# YbeY minibinder: round-by-round notes

The target is the endoribonuclease YbeY from a Chlamydiia bacterium, a member of a conserved bacterial family involved in ribosomal RNA maturation.

Target sequence: MQVIVENDQHDLPIGVGSVEPLVRLVLEMEACRRDEVGIHFVTVEAISALHQEYFDDPTPTDCISFPADSPAPYRPLGDVFVCPQIALDYAREHQTDPYEEVTLYVVHGLLHLLGYGDQTEEEQTVMRQKEAEAMELLKKKKSLLQS

The site combines greasy and acidic surface. L50, Y54, F55, F66 and F81 offer nonpolar and aromatic area, while E6, E36, E53, D62 and D79 carry negative charge. H108 and H112 lie near the stretch from T61 to P67, which the end of the binder runs along.

The binder is a 72-residue minibinder with three helices and a C-terminal loop. In the starting model, helix 1 faces target E6, E36 and D79, helix 3 lies over A46, L50 and E53, and the C-terminal loop follows the target from Y54 to S65. Helix 2 makes no listed contact.

Starting binder: SSYKRNLAKIAERARRKILENRREEGGEEPDEAEVFRIIREELREFMKLDIIEMLVTLAKLYKEAGLPIYAR

Everything below, shapes and outcomes alike, is computed: the structures are predicted and the interface is scored from them, with nothing measured in the lab. Each round changes the parent, meaning the best design so far.

Round 1. The mutation is K60->R, on helix 3. The R60 variant is predicted to engage the target far more strongly than the parent does, so it becomes the new parent. K60 already lies against target E53. R60 keeps that contact and adds a salt bridge to the same glutamate. Both side chains are positive, but arginine spreads its charge over a larger group, which may help it pair here. Helix 2 also gains light contacts, from A33 to P73 and Y74 and from F36 to S70, while the backbone of R72 loses its hydrogen bond to T61.

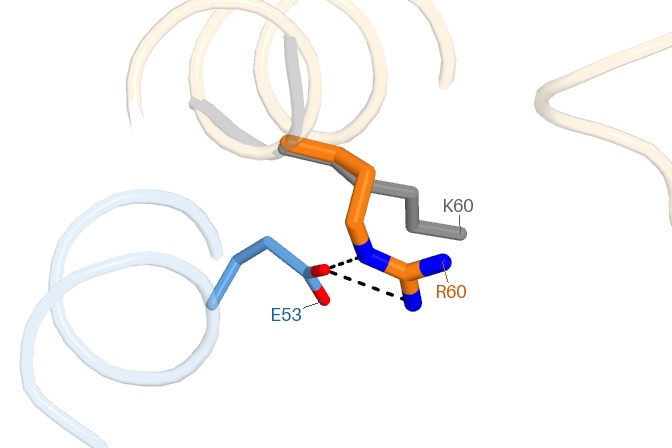
K60->R on helix 3, with the old side chain in gray, the new one in orange and target E53 in blue. These views use one predicted model apiece and draw its polar contacts as dashes; the description keeps to bonds found in a majority of the models.

Round 2. Two mutations go in together: R37->A on helix 2 and Y62->K on helix 3. Per the model, binding moves sharply downward relative to the parent, which stays as it is. R37 lies against target Y74. Y62 lies against F66 and P67, and its side chain hydrogen-bonds to the backbone of P67. The model gives no reliable placement for either new residue. Swapping an aromatic ring for a charged chain beside F66 and P67 probably costs nonpolar contact, but the two mutations are never separated, so the loss can't be assigned to one of them.

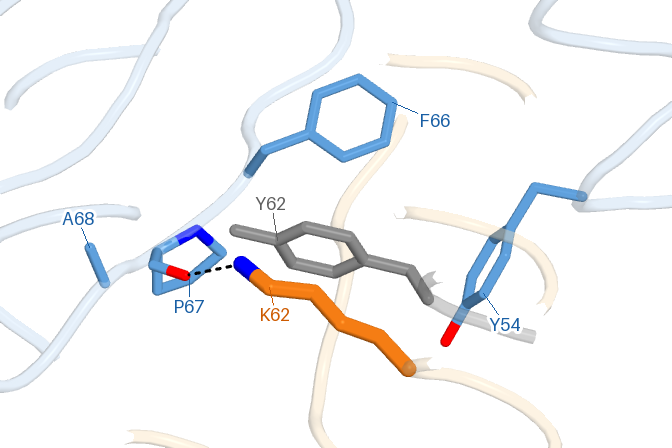
Y62->K on helix 3, near target Y54, F66, P67 and A68.

Round 3. The mutation is V56->A, on helix 3. Under it, predicted affinity for the target goes down by a wide margin, and the parent is kept. V56 packs against target A49 and E53. Alanine is smaller and has less nonpolar surface to offer, which may be why the contact is no longer modelled with any confidence.

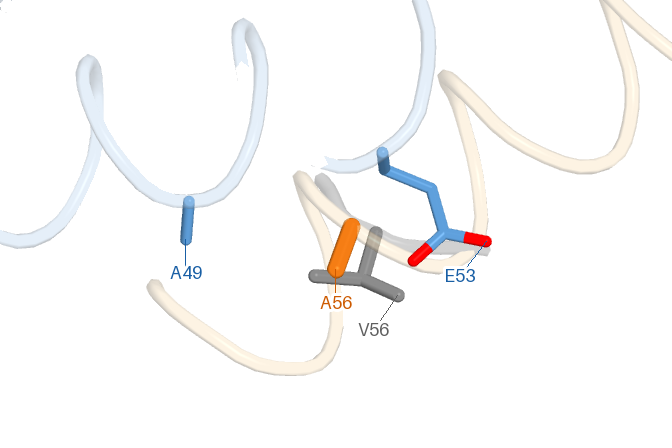
V56->A on helix 3, facing target A49 and E53.

Round 4. The mutation is Y3->V, near the start of helix 1. If it is introduced, the predicted verdict for binding is improvement, and V3 is carried forward. In the parent, Y3 has no lasting contact with the target; V3 rests against E6. Its neighbors move in as well: S2 and N6 each hydrogen-bond to E6, and N6 also touches I4. The helix 2 contacts gained in round 1 disappear. The smaller valine may let this end of the helix sit closer, though that is only an inference.

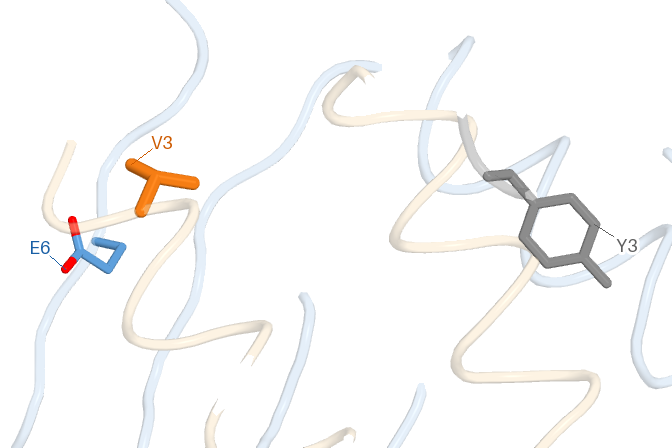
Y3->V on helix 1, with the old binder laid onto the new pose and target E6 shown.

Round 5. The mutation is R40->E, on helix 2. The E40 variant is predicted to engage the target about as strongly as the parent does, so the parent stays. Neither R40 nor E40 has a steady contact with the target, which fits the flat result even though the charge is reversed. The one recorded change is elsewhere, where Y70 no longer packs on S65.

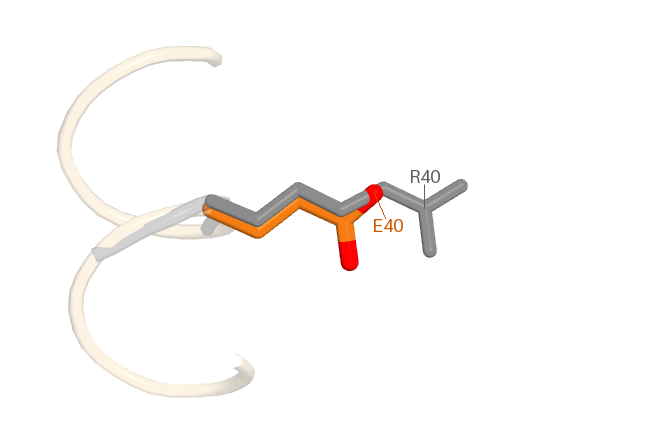
R40->E on helix 2, with no target residue close enough to be drawn.

Round 6. The mutation is E24->R, toward the far end of helix 1. Per the model, binding moves neither up nor down to any real degree, and the parent is unchanged. This is another charge reversal at a position that touches nothing on the target before or after, so little effect is expected.

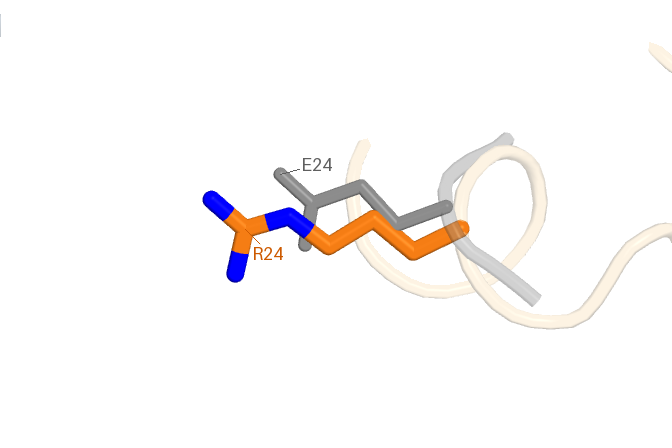
E24->R on helix 1, with no target residue close enough to be drawn.

Round 7. Two mutations go in together: R60->Q on helix 3 and Y70->L in the C-terminal loop. Under the pair, predicted affinity goes down, and the parent is kept. Q60 still lies against target E53 but, being uncharged, has no salt bridge. L70 keeps the backbone pairing with S65 and the packing on P67 and H112, but not the side-chain packing on S65. The contacts of S2 and V3 with E6, and of N6 with I4, also go, while A33 and F36 pick up contacts around S70, P73 and Y74. Losing the charge at position 60 is a plausible part of the cost, but this round can't separate it from Y70->L.

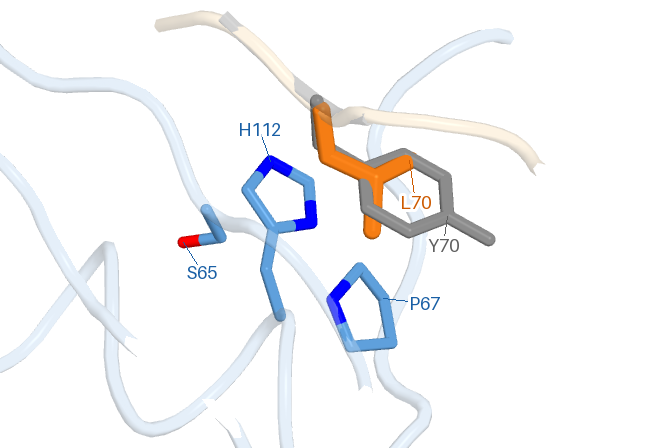
Y70->L in the C-terminal loop, near target S65, P67 and H112.

Round 8. The mutation is A59->M, on helix 3. If it is introduced, the predicted verdict for binding is severe impairment, and the parent stays. A59 is a small residue packed against target E53. Methionine is much longer, and the model can't settle where it goes. A likely reading is that this part of the interface has no room for the extra bulk.

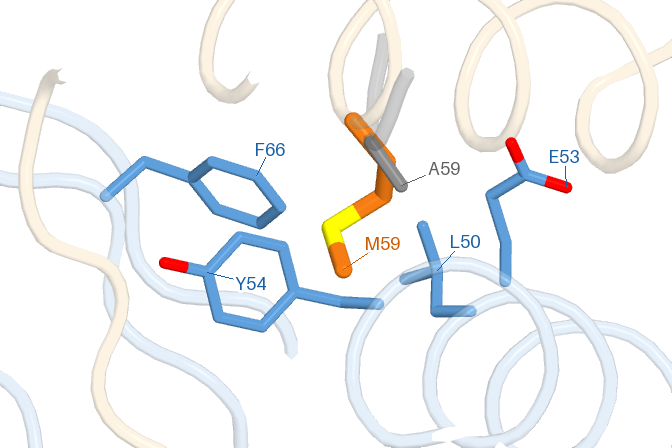
A59->M on helix 3, near target L50, E53, Y54 and F66.

Round 9. The mutation is I10->L, on helix 1. The L10 variant is predicted to engage the target far less strongly than the parent does, and it is dropped. I10 packs on both D79 and F81, whereas L10 keeps only D79. R13, one turn along the helix, also loses its salt bridge with D79. Leucine is as greasy as isoleucine and the same size, so the difference probably lies in shape.

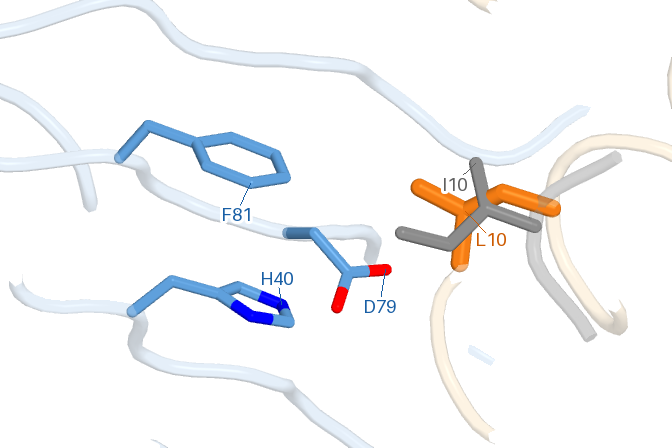
I10->L on helix 1, near target H40, D79 and F81.

Round 10. Two mutations go in together, side by side on helix 1: K9->R and I10->A. Per the model, binding moves far downward relative to the parent, which is kept. R9 holds the same salt bridge with target E36 that K9 makes. A10, much smaller than isoleucine, loses F81 and only grazes D79. N6 loses its hydrogen bond to E6 and R13 its salt bridge with E36, while K63 gains contacts with Y54 and D56. The lost nonpolar contact at position 10 is the likelier cause, in line with round 9, but K9->R is not tested alone.

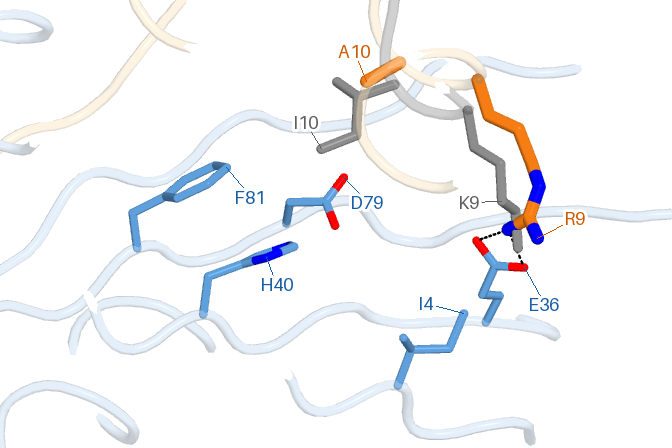
K9->R and I10->A on helix 1, near target I4, E36, H40, D79 and F81.

Round 11. The mutation is I69->Y, in the C-terminal loop. Under it, predicted affinity for the target drops steeply, and the parent stays. I69 sits among Y54, F55, I64 and F66, a thoroughly nonpolar setting. Tyrosine is bulkier and carries a polar hydroxyl, and the model finds no dependable position for it. Poor fit is a reasonable guess.

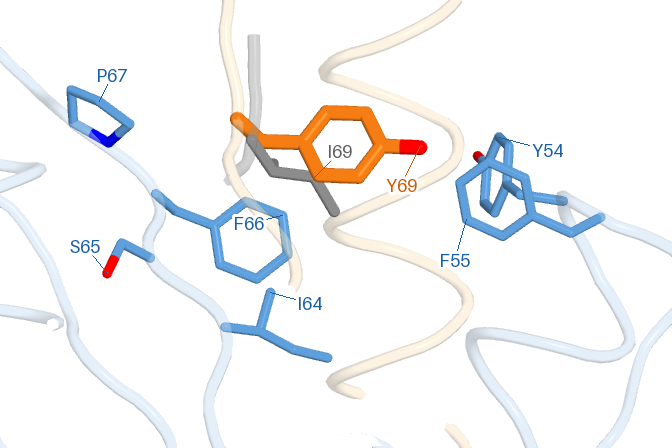
I69->Y in the C-terminal loop, near target Y54, F55, I64, S65, F66 and P67.

Round 12. Two mutations go in together: V56->Y on helix 3 and R72->Q, the last residue of the chain. If they are introduced, the predicted verdict for binding is strong impairment, and the parent is kept. Y56 still packs on A49 and E53. R72 has a salt bridge with target D62, which the uncharged Q72 can't make; Q72 keeps the backbone pairing with C63 and adds a hydrogen bond to H108. The contacts of S2 and V3 with E6 are lost too, as is that of N6 with I4. The missing charge pair is a likely contributor, but the larger residue at 56 may matter as well.

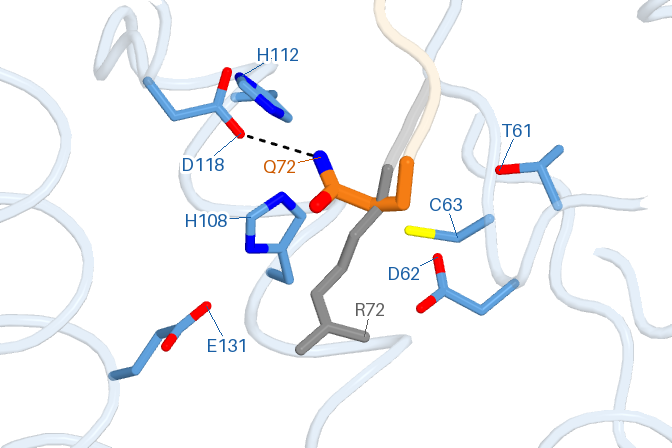
R72->Q at the end of the chain, near target T61, D62, C63, H108, H112, D118 and E131.

Round 13. The mutation is I51->S, at the start of helix 3. The S51 variant is predicted to engage the target far less strongly than the parent does, and it is not kept. I51 makes only marginal contact with D8, and S51 makes none, which is too little to explain so large a drop. The whole pose shifts, though: the helix 1 contacts with I4 and E6 go, and helix 2 leans toward A68, D69 and S70. Why one polar swap does this is not clear from the contacts.

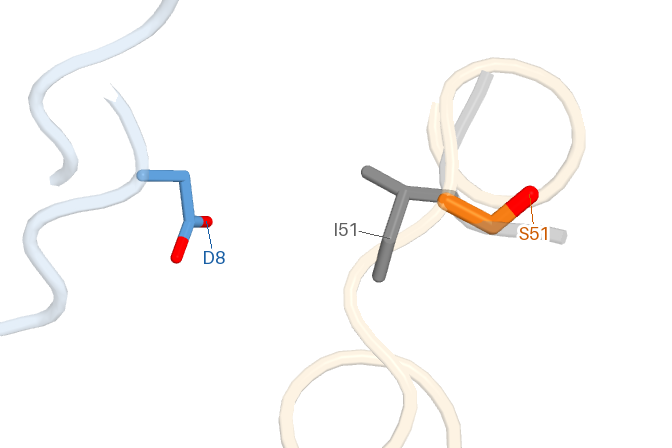
I51->S at the start of helix 3, near target D8.

Round 14. The mutation is R60->Y, on helix 3. Per the model, binding moves downward relative to the parent, which stays. Y60 still packs on target E53 but is uncharged, so the salt bridge is gone. As in round 7, the contacts of S2, V3 and N6 with I4 and E6 disappear while F36 gains some. With position 60 changed on its own, this supports the idea that a positive charge is worth having opposite E53.

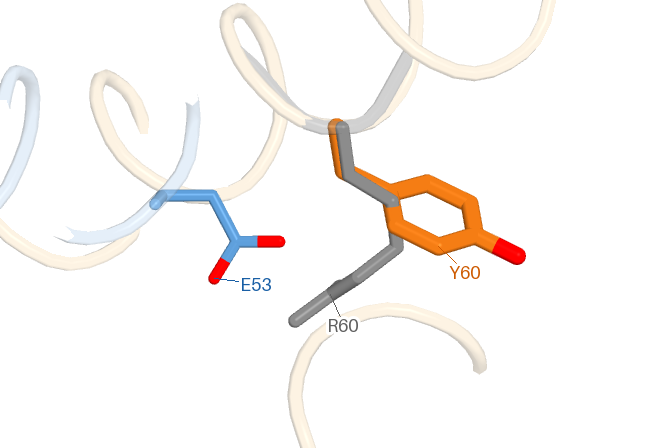
R60->Y on helix 3, facing target E53.

Round 15. Two mutations go in together: N6->S on helix 1 and R40->E on helix 2. Under the pair, predicted affinity for the target goes up, and both are carried forward. S6 keeps the hydrogen bond to E6 and the packing on it, but gives up N6's contact with I4. E40 again touches nothing. Since R40->E alone is about neutral in round 5, the gain probably depends on N6->S, though the contacts don't show why.

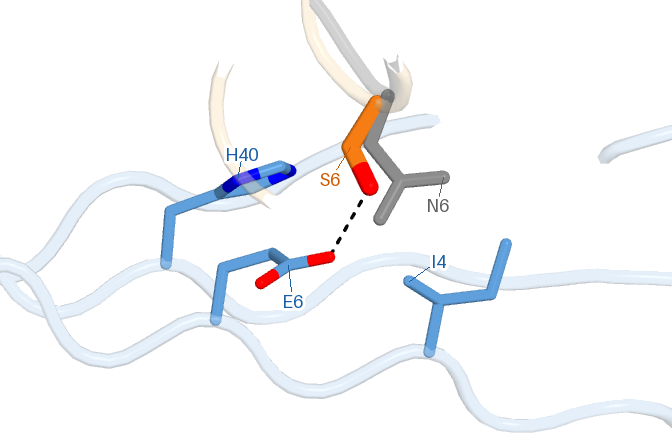
N6->S on helix 1, near target I4, E6 and H40.

Round 16. The mutation is V35->S, on helix 2. If it is introduced, the predicted verdict for binding is essentially no change, and the parent stays. Position 35 has no steady contact with the target as valine or as serine, which is consistent with the result.

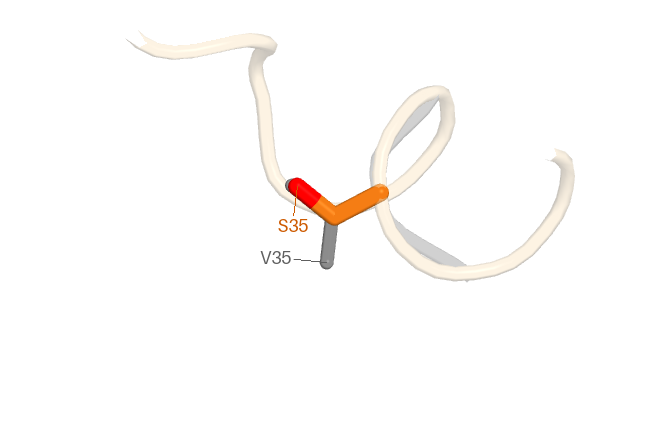
V35->S on helix 2, with no target residue close enough to be drawn.

The best design is therefore the round 15 parent, which differs from the start by Y3->V, N6->S, R40->E and K60->R. It is predicted to bind far better than the starting binder, with a confidently modelled interface.

Final binder: SSVKRSLAKIAERARRKILENRREEGGEEPDEAEVFRIIEEELREFMKLDIIEMLVTLARLYKEAGLPIYAR

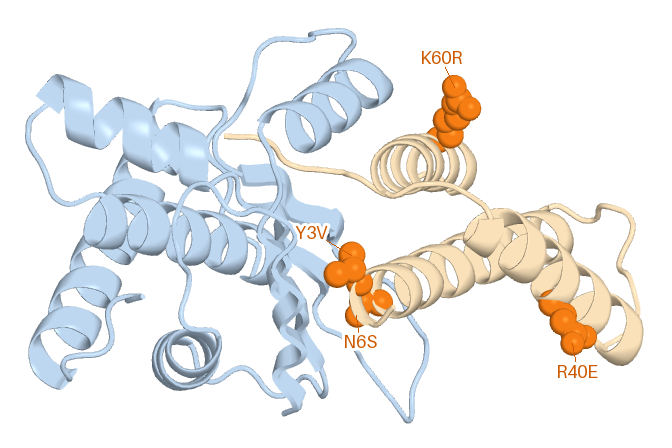
The whole final complex, with the target in pale blue, the binder in pale orange and the side chains that differ from the start as orange spheres.

What this target wants from a binder, as far as the predictions go, is greasy contact framed by positive charge. On helix 3, they favor arginine at 60, opposite target E53: lysine, glutamine (tested alongside another change) and tyrosine all do worse. Valine is favored at 56 and a small alanine at 59. On helix 1, isoleucine at 10 suits D79 and F81 better than leucine does, and probably better than alanine. Small residues at 3 and 6 go with a close fit around E6, although the case for serine at 6 rests on a paired change. In the C-terminal loop, isoleucine at 69 fits the pocket of Y54, F55 and F66, and arginine at 72 pairs with D62, though its value is never isolated. Y62 looks worth keeping beside F66 and P67, with the same caution. The predictions advise against adding bulk at 59 or 69, trimming 56, or making 51 polar, even though 51 hardly meets the target. Positions 24, 35 and 40 have no steady contact and tolerate the swaps tried there, so they are poor places to look for large gains.